Engineer: The target is cytidine deaminase from Kocuria: MTTTNHTNGEAPWEPLMLAAREALEHSYSPYSRYRVGAAARTSDGRLVTGANIENASYGVTLCAECSLVSDLFRTGGGSLSEFVCVNGDGEVIMPCGRCRQLLNEHRAPNLQIMTPLGPRTMDEVLPQAFGAADVGGNALQNLRDQSQESSVQTRGHHE

The starting design is an 83-residue minibinder: QTVTRVDEDGYSIYQYDKNGNLLAELDKSFDMMILEDGILYFYKNGEEVASYDQDEKTLTIDGKNFPLTEKQWKKFAQYMHHQ

Here is the predicted structure of the unmutated complex.
């Protein structure tokens, strides 16, 4: 009875899935040969993307989420309402714990993350974010328009 | 005859013998990679700590060769890019 938007090319996730898969072509991953493409919709309707950029110096490697957030700000700032990342076979994957924190910093109140099991809220994928609400400071100001969602369960360690 | 395990979050690869003794490990503490002729070399502080043959799907640590499945490599590689 209740349905999301249709999948007729206008489904909320189909354009993001296509964009994430297209972003795979911008990956630089000669070392692992593991490509990641990411796409997100901003609260004001823009589409931002990213791809992983490996480096021989491992600590300098940039995840797809890093370049996606850079694209967010380069193209006008704001917040993310929907996010998906895919591997080189075009399959949905989970963002890692660090990248979930990165996405949480820039979340719209209703941010949805596509997972292999379907969409989940930011709180479902990161039940206790250590950040603005827990420690105060500038990160809290970035989230002040939205109260941090109460988690249904919390874990205090995700690093 | 060895058993390979990749951590739940993909941080480490462990190699065990049939009795459960740890034979070798590779984690994300390396700081440099060199790719040459399809072989990925992992370095820490200027010393080679492991290599991975991308075509043979074989991880080498301390002269010992351990095959990895594509799933195991993808899990380890996925963590390499989601820090």
């Amino acid at each position: 009875m209740t349905t999301t938007n249709h999948t007729n090319g206008e489904a909320p996730w189909e354009p993001l899935m296509l964009a994430a898969r297209e972003a795979l072509e911008h990956s630089y991953s000669p070392y692992s040969r593991y490509r990641v493409g990411a796409a997100a919709r901003t609260s004001d309707g823009r589409l931002v993307t990213g791809a992983n950029i490996e480096n021989a110096s491992y600590g300098v490697t940039l995840c797809a989420e890093c370049s996606l957030v850079s694209d967010l700000f380069r193209t006008g700032g704001g917040s993310l309402s929907e996010f998906v990342c895919v591997n080189g076979d075009g399959e949905v994957i989970m963002p890692c714990g660090r990248c979930r924190q990165l996405l949480n910093e820039h979340r719209a109140p209703n941010l949805q993350i596509m997972t292999p099991l379907g969409p989940r809220t930011m709180d479902e994928v990161l039940p206790q974010a250590f950040g603005a609400a827990d420690v105060g400071g500038n990160a809290l100001q970035n989230l002040r328009d939205q109260s941090q969602e109460s988690s249904v369960q919390t874990r205090g360690h995700h690093e | 005859q060895t058993v390979t395990r990749v951590d739940e979050d993909g941080y480490s690869i462990y190699q065990y013998d049939k009795n459960g003794n740890l034979l070798a490990e590779l984690d994300k503490s390396f700081d440099m990679m060199i790719l040459e002729d399809g072989i990925l070399y992992f370095y820490k502080n200027g010393e080679e700590v492991a290599s991975y043959d991308q075509d043979e799907k074989t991880l080498t640590i301390d002269g010992k060769n351990f095959p990895l499945t594509e799933k195991q490599w993808k899990k380890f590689a996925q963590y390499m890019h989601h820090q």

How does it sit on the target?

Analyst: It has no reliable placement. All structures and outcomes here are computed predictions, not measurements, and real binding may differ.

Engineer: Each trial changes the best binder so far, the parent. What does p.Lys28Ile do?

Analyst: Binder Lys28 lies in a loop, with no dependable contacts to describe. Predicted affinity decreases. The isoleucine variant also lacks a reliable placement, so contacts cannot explain why.

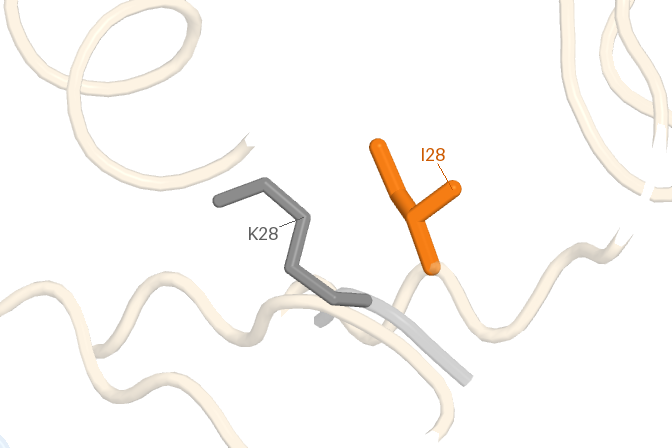
The p.Lys28Ile site, with the old binder overlaid on the new pose, the old side chain gray and the new orange; target residues, blue in close-ups, are too distant to appear. Throughout, dashed lines are the polar contacts of just the one model drawn; a bond that most other predictions lack is treated as absent in the text.

Engineer: What about p.His81Asn, in the helix?

Analyst: Binder His81 has no trustworthy contacts either. Predicted binding is improved, and this becomes the parent. The binder now has a defined position, with its Asn81 hydrogen bonding to target Ser32, Asn52 and Glu54. A compact amide that both donates and accepts hydrogen bonds probably suits this polar cluster.

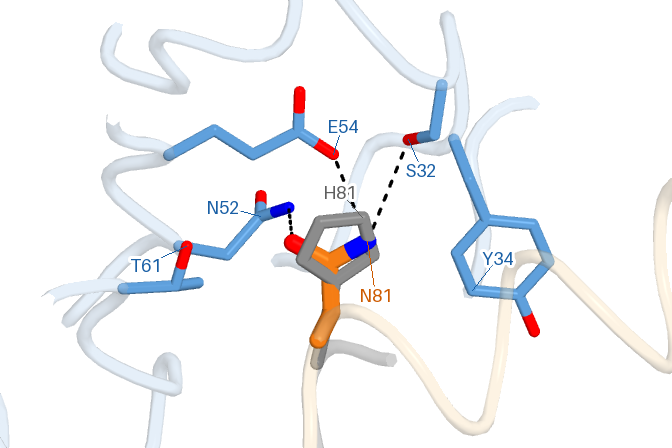
The p.His81Asn substitution among target Ser32, Tyr34, Asn52, Glu54 and Thr61.

Engineer: And p.Gln54Lys?

Analyst: Binder Gln54, in a loop, hydrogen bonds to the backbone of target Pro30 and Tyr31, and both bonds to and rests against target Arg33. Predicted binding is essentially unchanged, so the parent stays. The pose shifts, and lysine still touches Arg33 but loses the hydrogen bonds and brings like charges together. The contacts do not explain why that is tolerated.

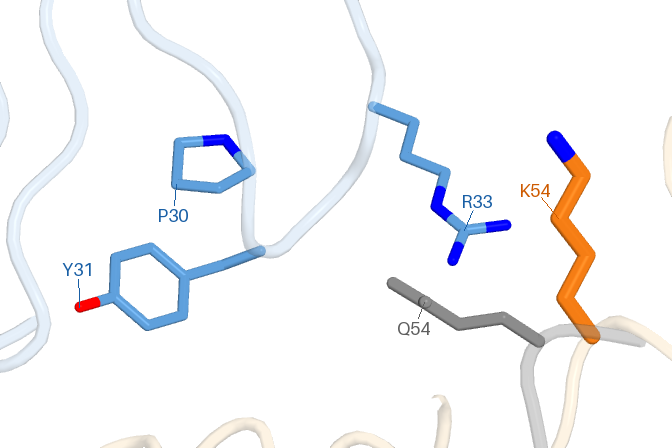
The p.Gln54Lys substitution beside target Pro30, Tyr31 and Arg33.

Engineer: How does p.Lys28Ala fare?

Analyst: In this parent, binder Lys28 lies against target Tyr58. Predicted affinity increases greatly, and alanine is carried forward. It keeps the Tyr58 contact. Elsewhere, binder His82 gains packing with target Cys63 and trades packing against target Cys96 for a backbone hydrogen bond, while binder Gln83 reaches target Val36. Removing a long, charged side chain may let the binder settle more snugly.

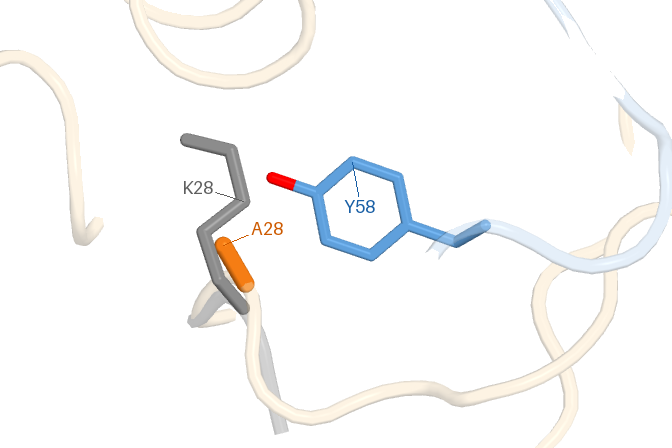
The p.Lys28Ala substitution near target Tyr58, with the old binder overlaid on the new pose.

Engineer: What happens with p.Leu40Met?

Analyst: Binder Leu40, on the fifth strand, rests against target Tyr31. The variant underperforms badly in silico. Methionine touches the same ring, so the contacts leave this unexplained, though branched, less flexible leucine may fit better.

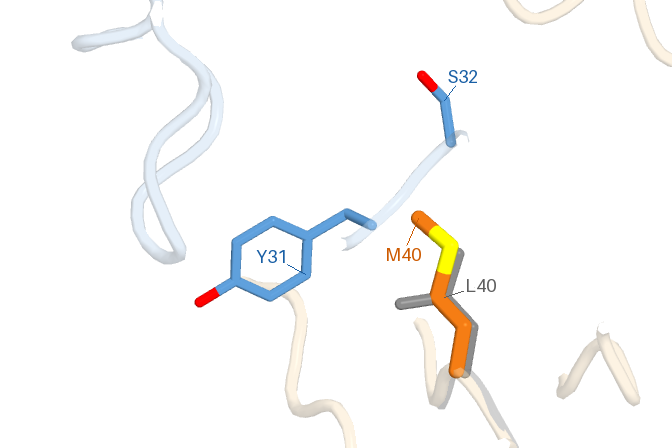
The p.Leu40Met substitution beside target Tyr31 and Ser32.

Engineer: And p.His82Tyr, in the binder's tail?

Analyst: His82 touches target Cys63 and Arg98, hydrogen bonds to that arginine, and pairs its backbone with that of target Cys96. Predicted binding is reduced. In a shifted pose, tyrosine bonds to the backbone of target Met94 and leans on Cys96. The salt bridge from binder Asp55 to target Arg33 disappears, as does some packing by binder Asn81 and Gln83. The larger ring may displace its neighbours.

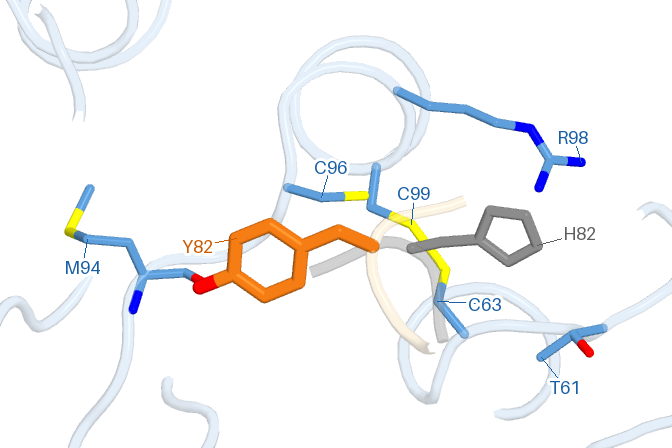
The p.His82Tyr substitution with target residues including Cys63, Met94, Cys96 and Arg98.

Engineer: What about p.His82Leu?

Analyst: This replaces the same histidine next to target Cys63, Cys96 and Arg98. Predicted affinity decreases sharply, and the binder can no longer be placed reliably. Taken with tyrosine, this suggests the site prefers histidine's combination of size and polarity.

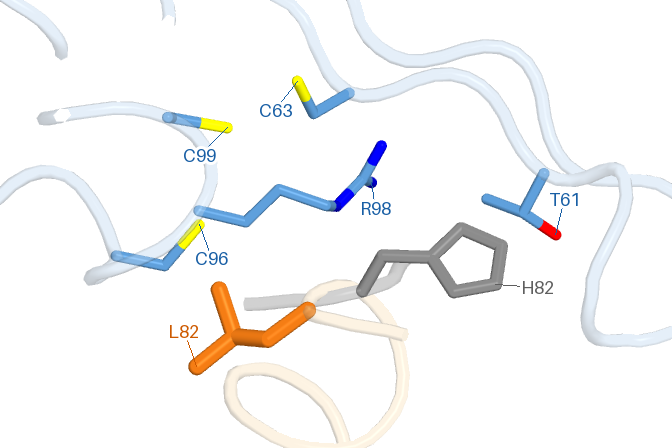
The p.His82Leu substitution with target residues including Cys63, Cys96 and Arg98.

Engineer: What does p.Tyr79Asp do?

Analyst: Binder Tyr79, in the helix, only grazes target Tyr58. The substitution is expected to hurt severely, and the docking becomes uncertain. So faint a contact hardly accounts for that. Aspartate is a poor helix former and may unsettle the segment carrying binder Asn81.

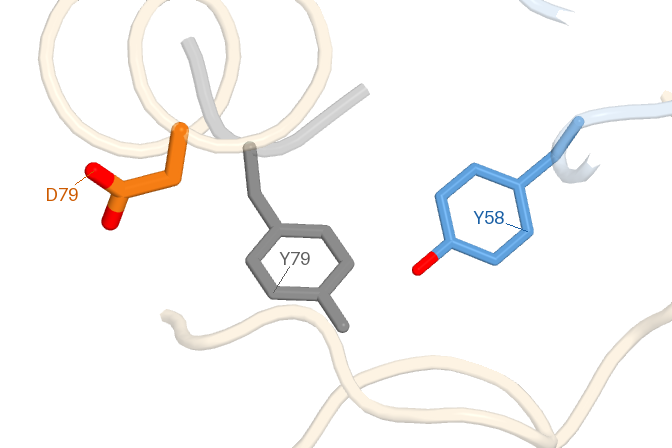
The p.Tyr79Asp substitution near target Tyr58.

Engineer: And p.Asp7Gln?

Analyst: Binder Asp7 sits in a loop without a consistent target contact. The variant underperforms in silico. Glutamine finds no lasting partner either, so the interface offers no explanation.

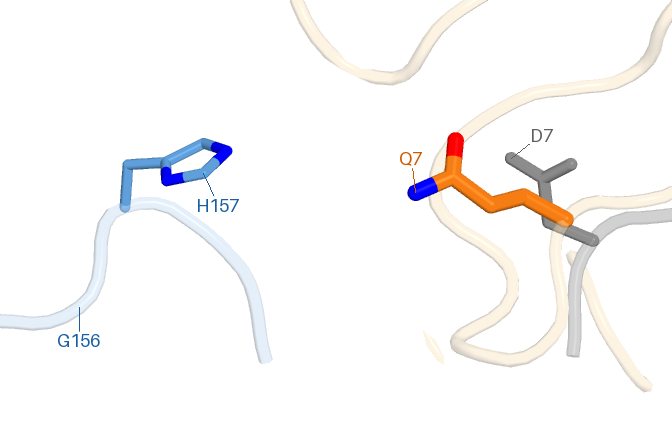
The p.Asp7Gln substitution with target Gly156 and His157.

Engineer: How does p.Asn81Gln compare with the parent?

Analyst: Binder Asn81 hydrogen bonds to target Ser32, Asn52 and Glu54, and nestles against target Tyr34. Predicted binding is greatly reduced. Glutamine keeps those hydrogen bond partners, but the pose moves. Despite some new contacts, packing is lost between binder Ala28 and target Tyr58, binder Met80 and target Ser32, and binder His82 and target Cys63. Accommodating the extra methylene probably pushes the binder out of position.

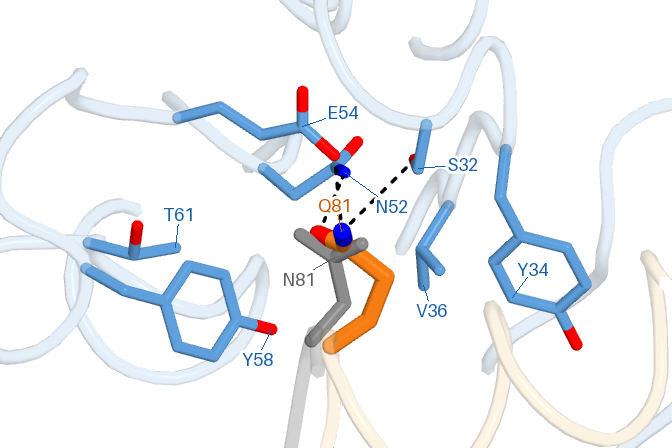
The p.Asn81Gln substitution with target residues including Ser32, Tyr34, Asn52 and Glu54.

Engineer: What about p.Trp73Leu?

Analyst: Binder Trp73, in the helix, lies against target Ser32 and hydrogen bonds to its backbone. Predicted affinity decreases steeply, and no dependable pose remains. Leucine lacks both the indole's hydrogen bond donor and its broad surface, and either loss could matter.

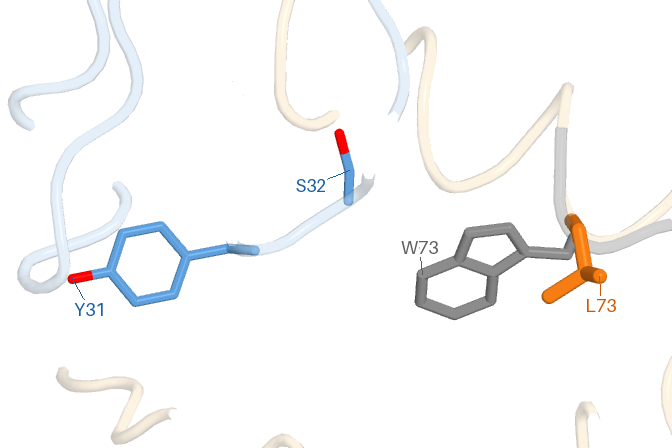
The p.Trp73Leu substitution beside target Tyr31 and Ser32.

Engineer: And p.Asn81Ser?

Analyst: The parent's asparagine links target Ser32, Asn52 and Glu54. This substitution is expected to hurt. Serine retains only the bond to Glu54, and the tail rearranges, with binder His82 leaving target Cys63 and Cys96 for target Tyr58 and Thr61. Serine seems too short, glutamine too long and histidine ill-shaped for this site.

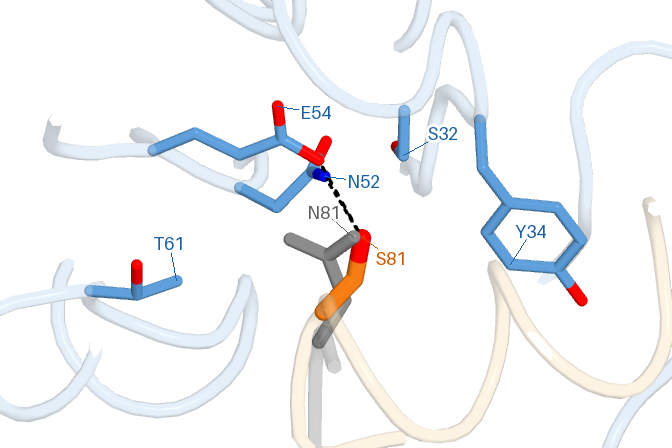
The p.Asn81Ser substitution among target Ser32, Tyr34, Asn52, Glu54 and Thr61.

Engineer: What happens with p.Gln54His?

Analyst: Binder Gln54 still bonds to target Arg33 and the backbone of target Pro30 and Tyr31. The variant outperforms the parent in silico and replaces it. Histidine keeps the Tyr31 backbone bond and lies against target Ser32 and Arg33, although binder Asp55 loses its salt bridge to that arginine. The ring may fit this loop more closely than flexible glutamine or lysine, outweighing the lost polar contacts.

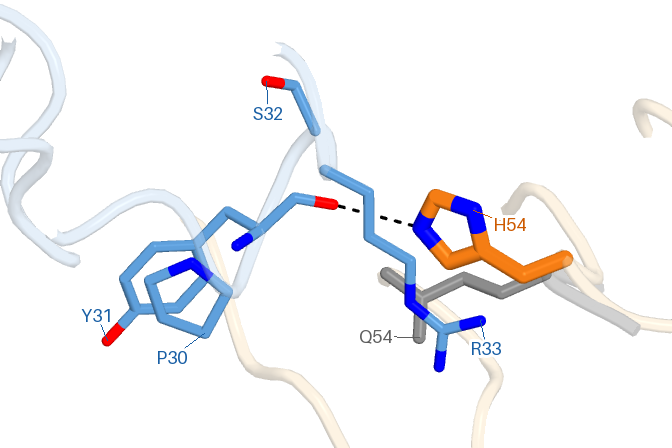
The p.Gln54His substitution beside target Pro30, Tyr31, Ser32 and Arg33.

Engineer: How about p.Ile34Glu?

Analyst: Binder Ile34, on the fourth strand, has no persistent target contact. Predicted binding is about the same, and isoleucine stays. Glutamate merely brushes target Tyr31, probably too lightly to matter.

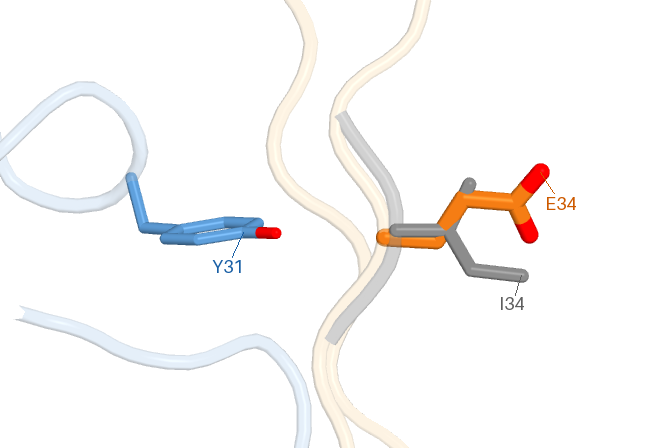
The p.Ile34Glu substitution near target Tyr31.

Engineer: And p.Lys57Tyr?

Analyst: Binder Lys57, on the seventh strand, has no regular partner on the target. Predicted binding is effectively unchanged, so the parent is kept. Tyrosine gains no partner, consistent with a position outside the interface.

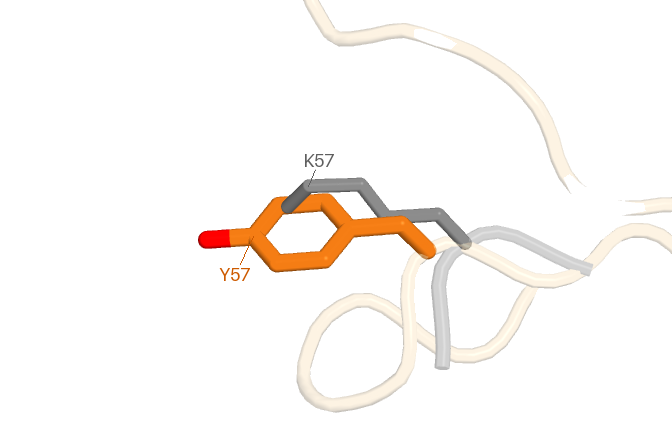
The p.Lys57Tyr site, with no target residue close enough to show.

Engineer: What does p.Gln15Pro do?

Analyst: Binder Gln15, on the second strand, does not consistently touch the target. Predicted affinity decreases greatly. Proline makes no stable contact either. It lacks a backbone amide hydrogen and restricts backbone angles, so it may distort the binder's sheet.

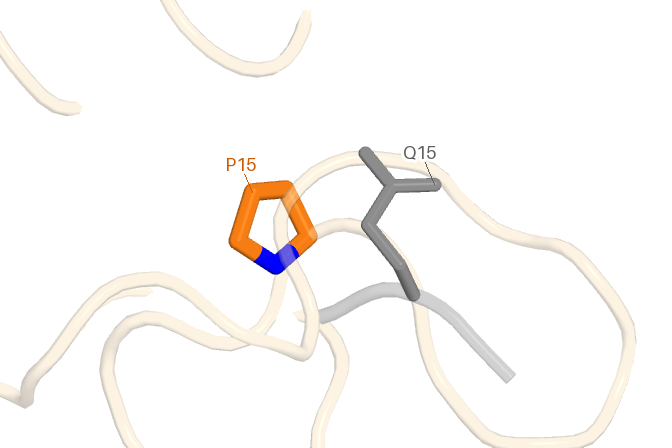
The p.Gln15Pro site, with the old binder overlaid on the new pose and no target residue near enough to show.

Engineer: And p.Ala77Ile?

Analyst: Binder Ala77, in the helix, sits against target Tyr34. The variant underperforms by a wide margin in silico and has no reliable placement. Bulky, branched isoleucine probably cannot fit where a methyl group lets the helix approach the ring.

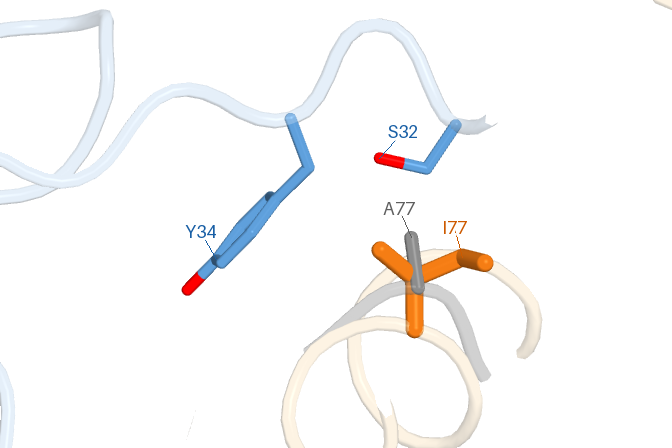
The p.Ala77Ile substitution beside target Ser32 and Tyr34.

Engineer: Which design is best overall?

Analyst: The one combining p.Lys28Ala, p.Gln54His and p.His81Asn. Its predicted binding is greatly improved over the start, and its interface is modelled with confidence.

Its sequence is: QTVTRVDEDGYSIYQYDKNGNLLAELDASFDMMILEDGILYFYKNGEEVASYDHDEKTLTIDGKNFPLTEKQWKKFAQYMNHQ

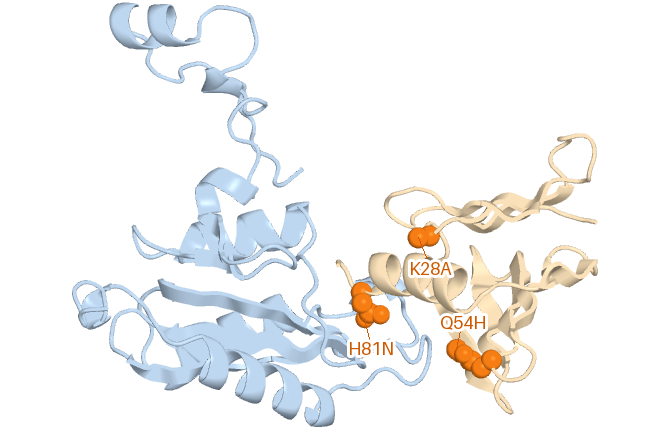
The whole final complex, with the target pale blue, the binder pale orange and side chains that differ from the start as orange spheres.

Engineer: What does this target want from a binder?

Analyst: The predictions favor a helix and a strand fitted against the target's loops. On the helix, they favor binder Asn81 for the polar cluster of target Ser32, Asn52 and Glu54, a large hydrogen bond donor at binder Trp73, and a small side chain at binder Ala77 against target Tyr34. In the binder's loops, they favor small Ala28 by target Tyr58, His54 along target Tyr31 to Arg33, and His82 by target Cys63 and Cys96. Binder Leu40 supplies a hydrophobic contact with target Tyr31.

Other modelled contacts are untested by substitution. Binder Asp31 and Met33 pair their backbones with target Tyr58 and Ala56, respectively, while binder Phe30, Met33, Leu35 and Met80 together cover target Tyr31 and Tyr58. Binder Lys74 forms a salt bridge with target Asp89, and binder Gln83 hydrogen bonds to target Glu65.

On the binder, the predictions disfavor a longer or shorter side chain at 81, bulk at 77, leucine at 73, tyrosine or leucine at 82, and methionine at 40. They also warn against proline at 15, aspartate at 79 and glutamine at 7, so a position with little or no target contact is not necessarily free to change.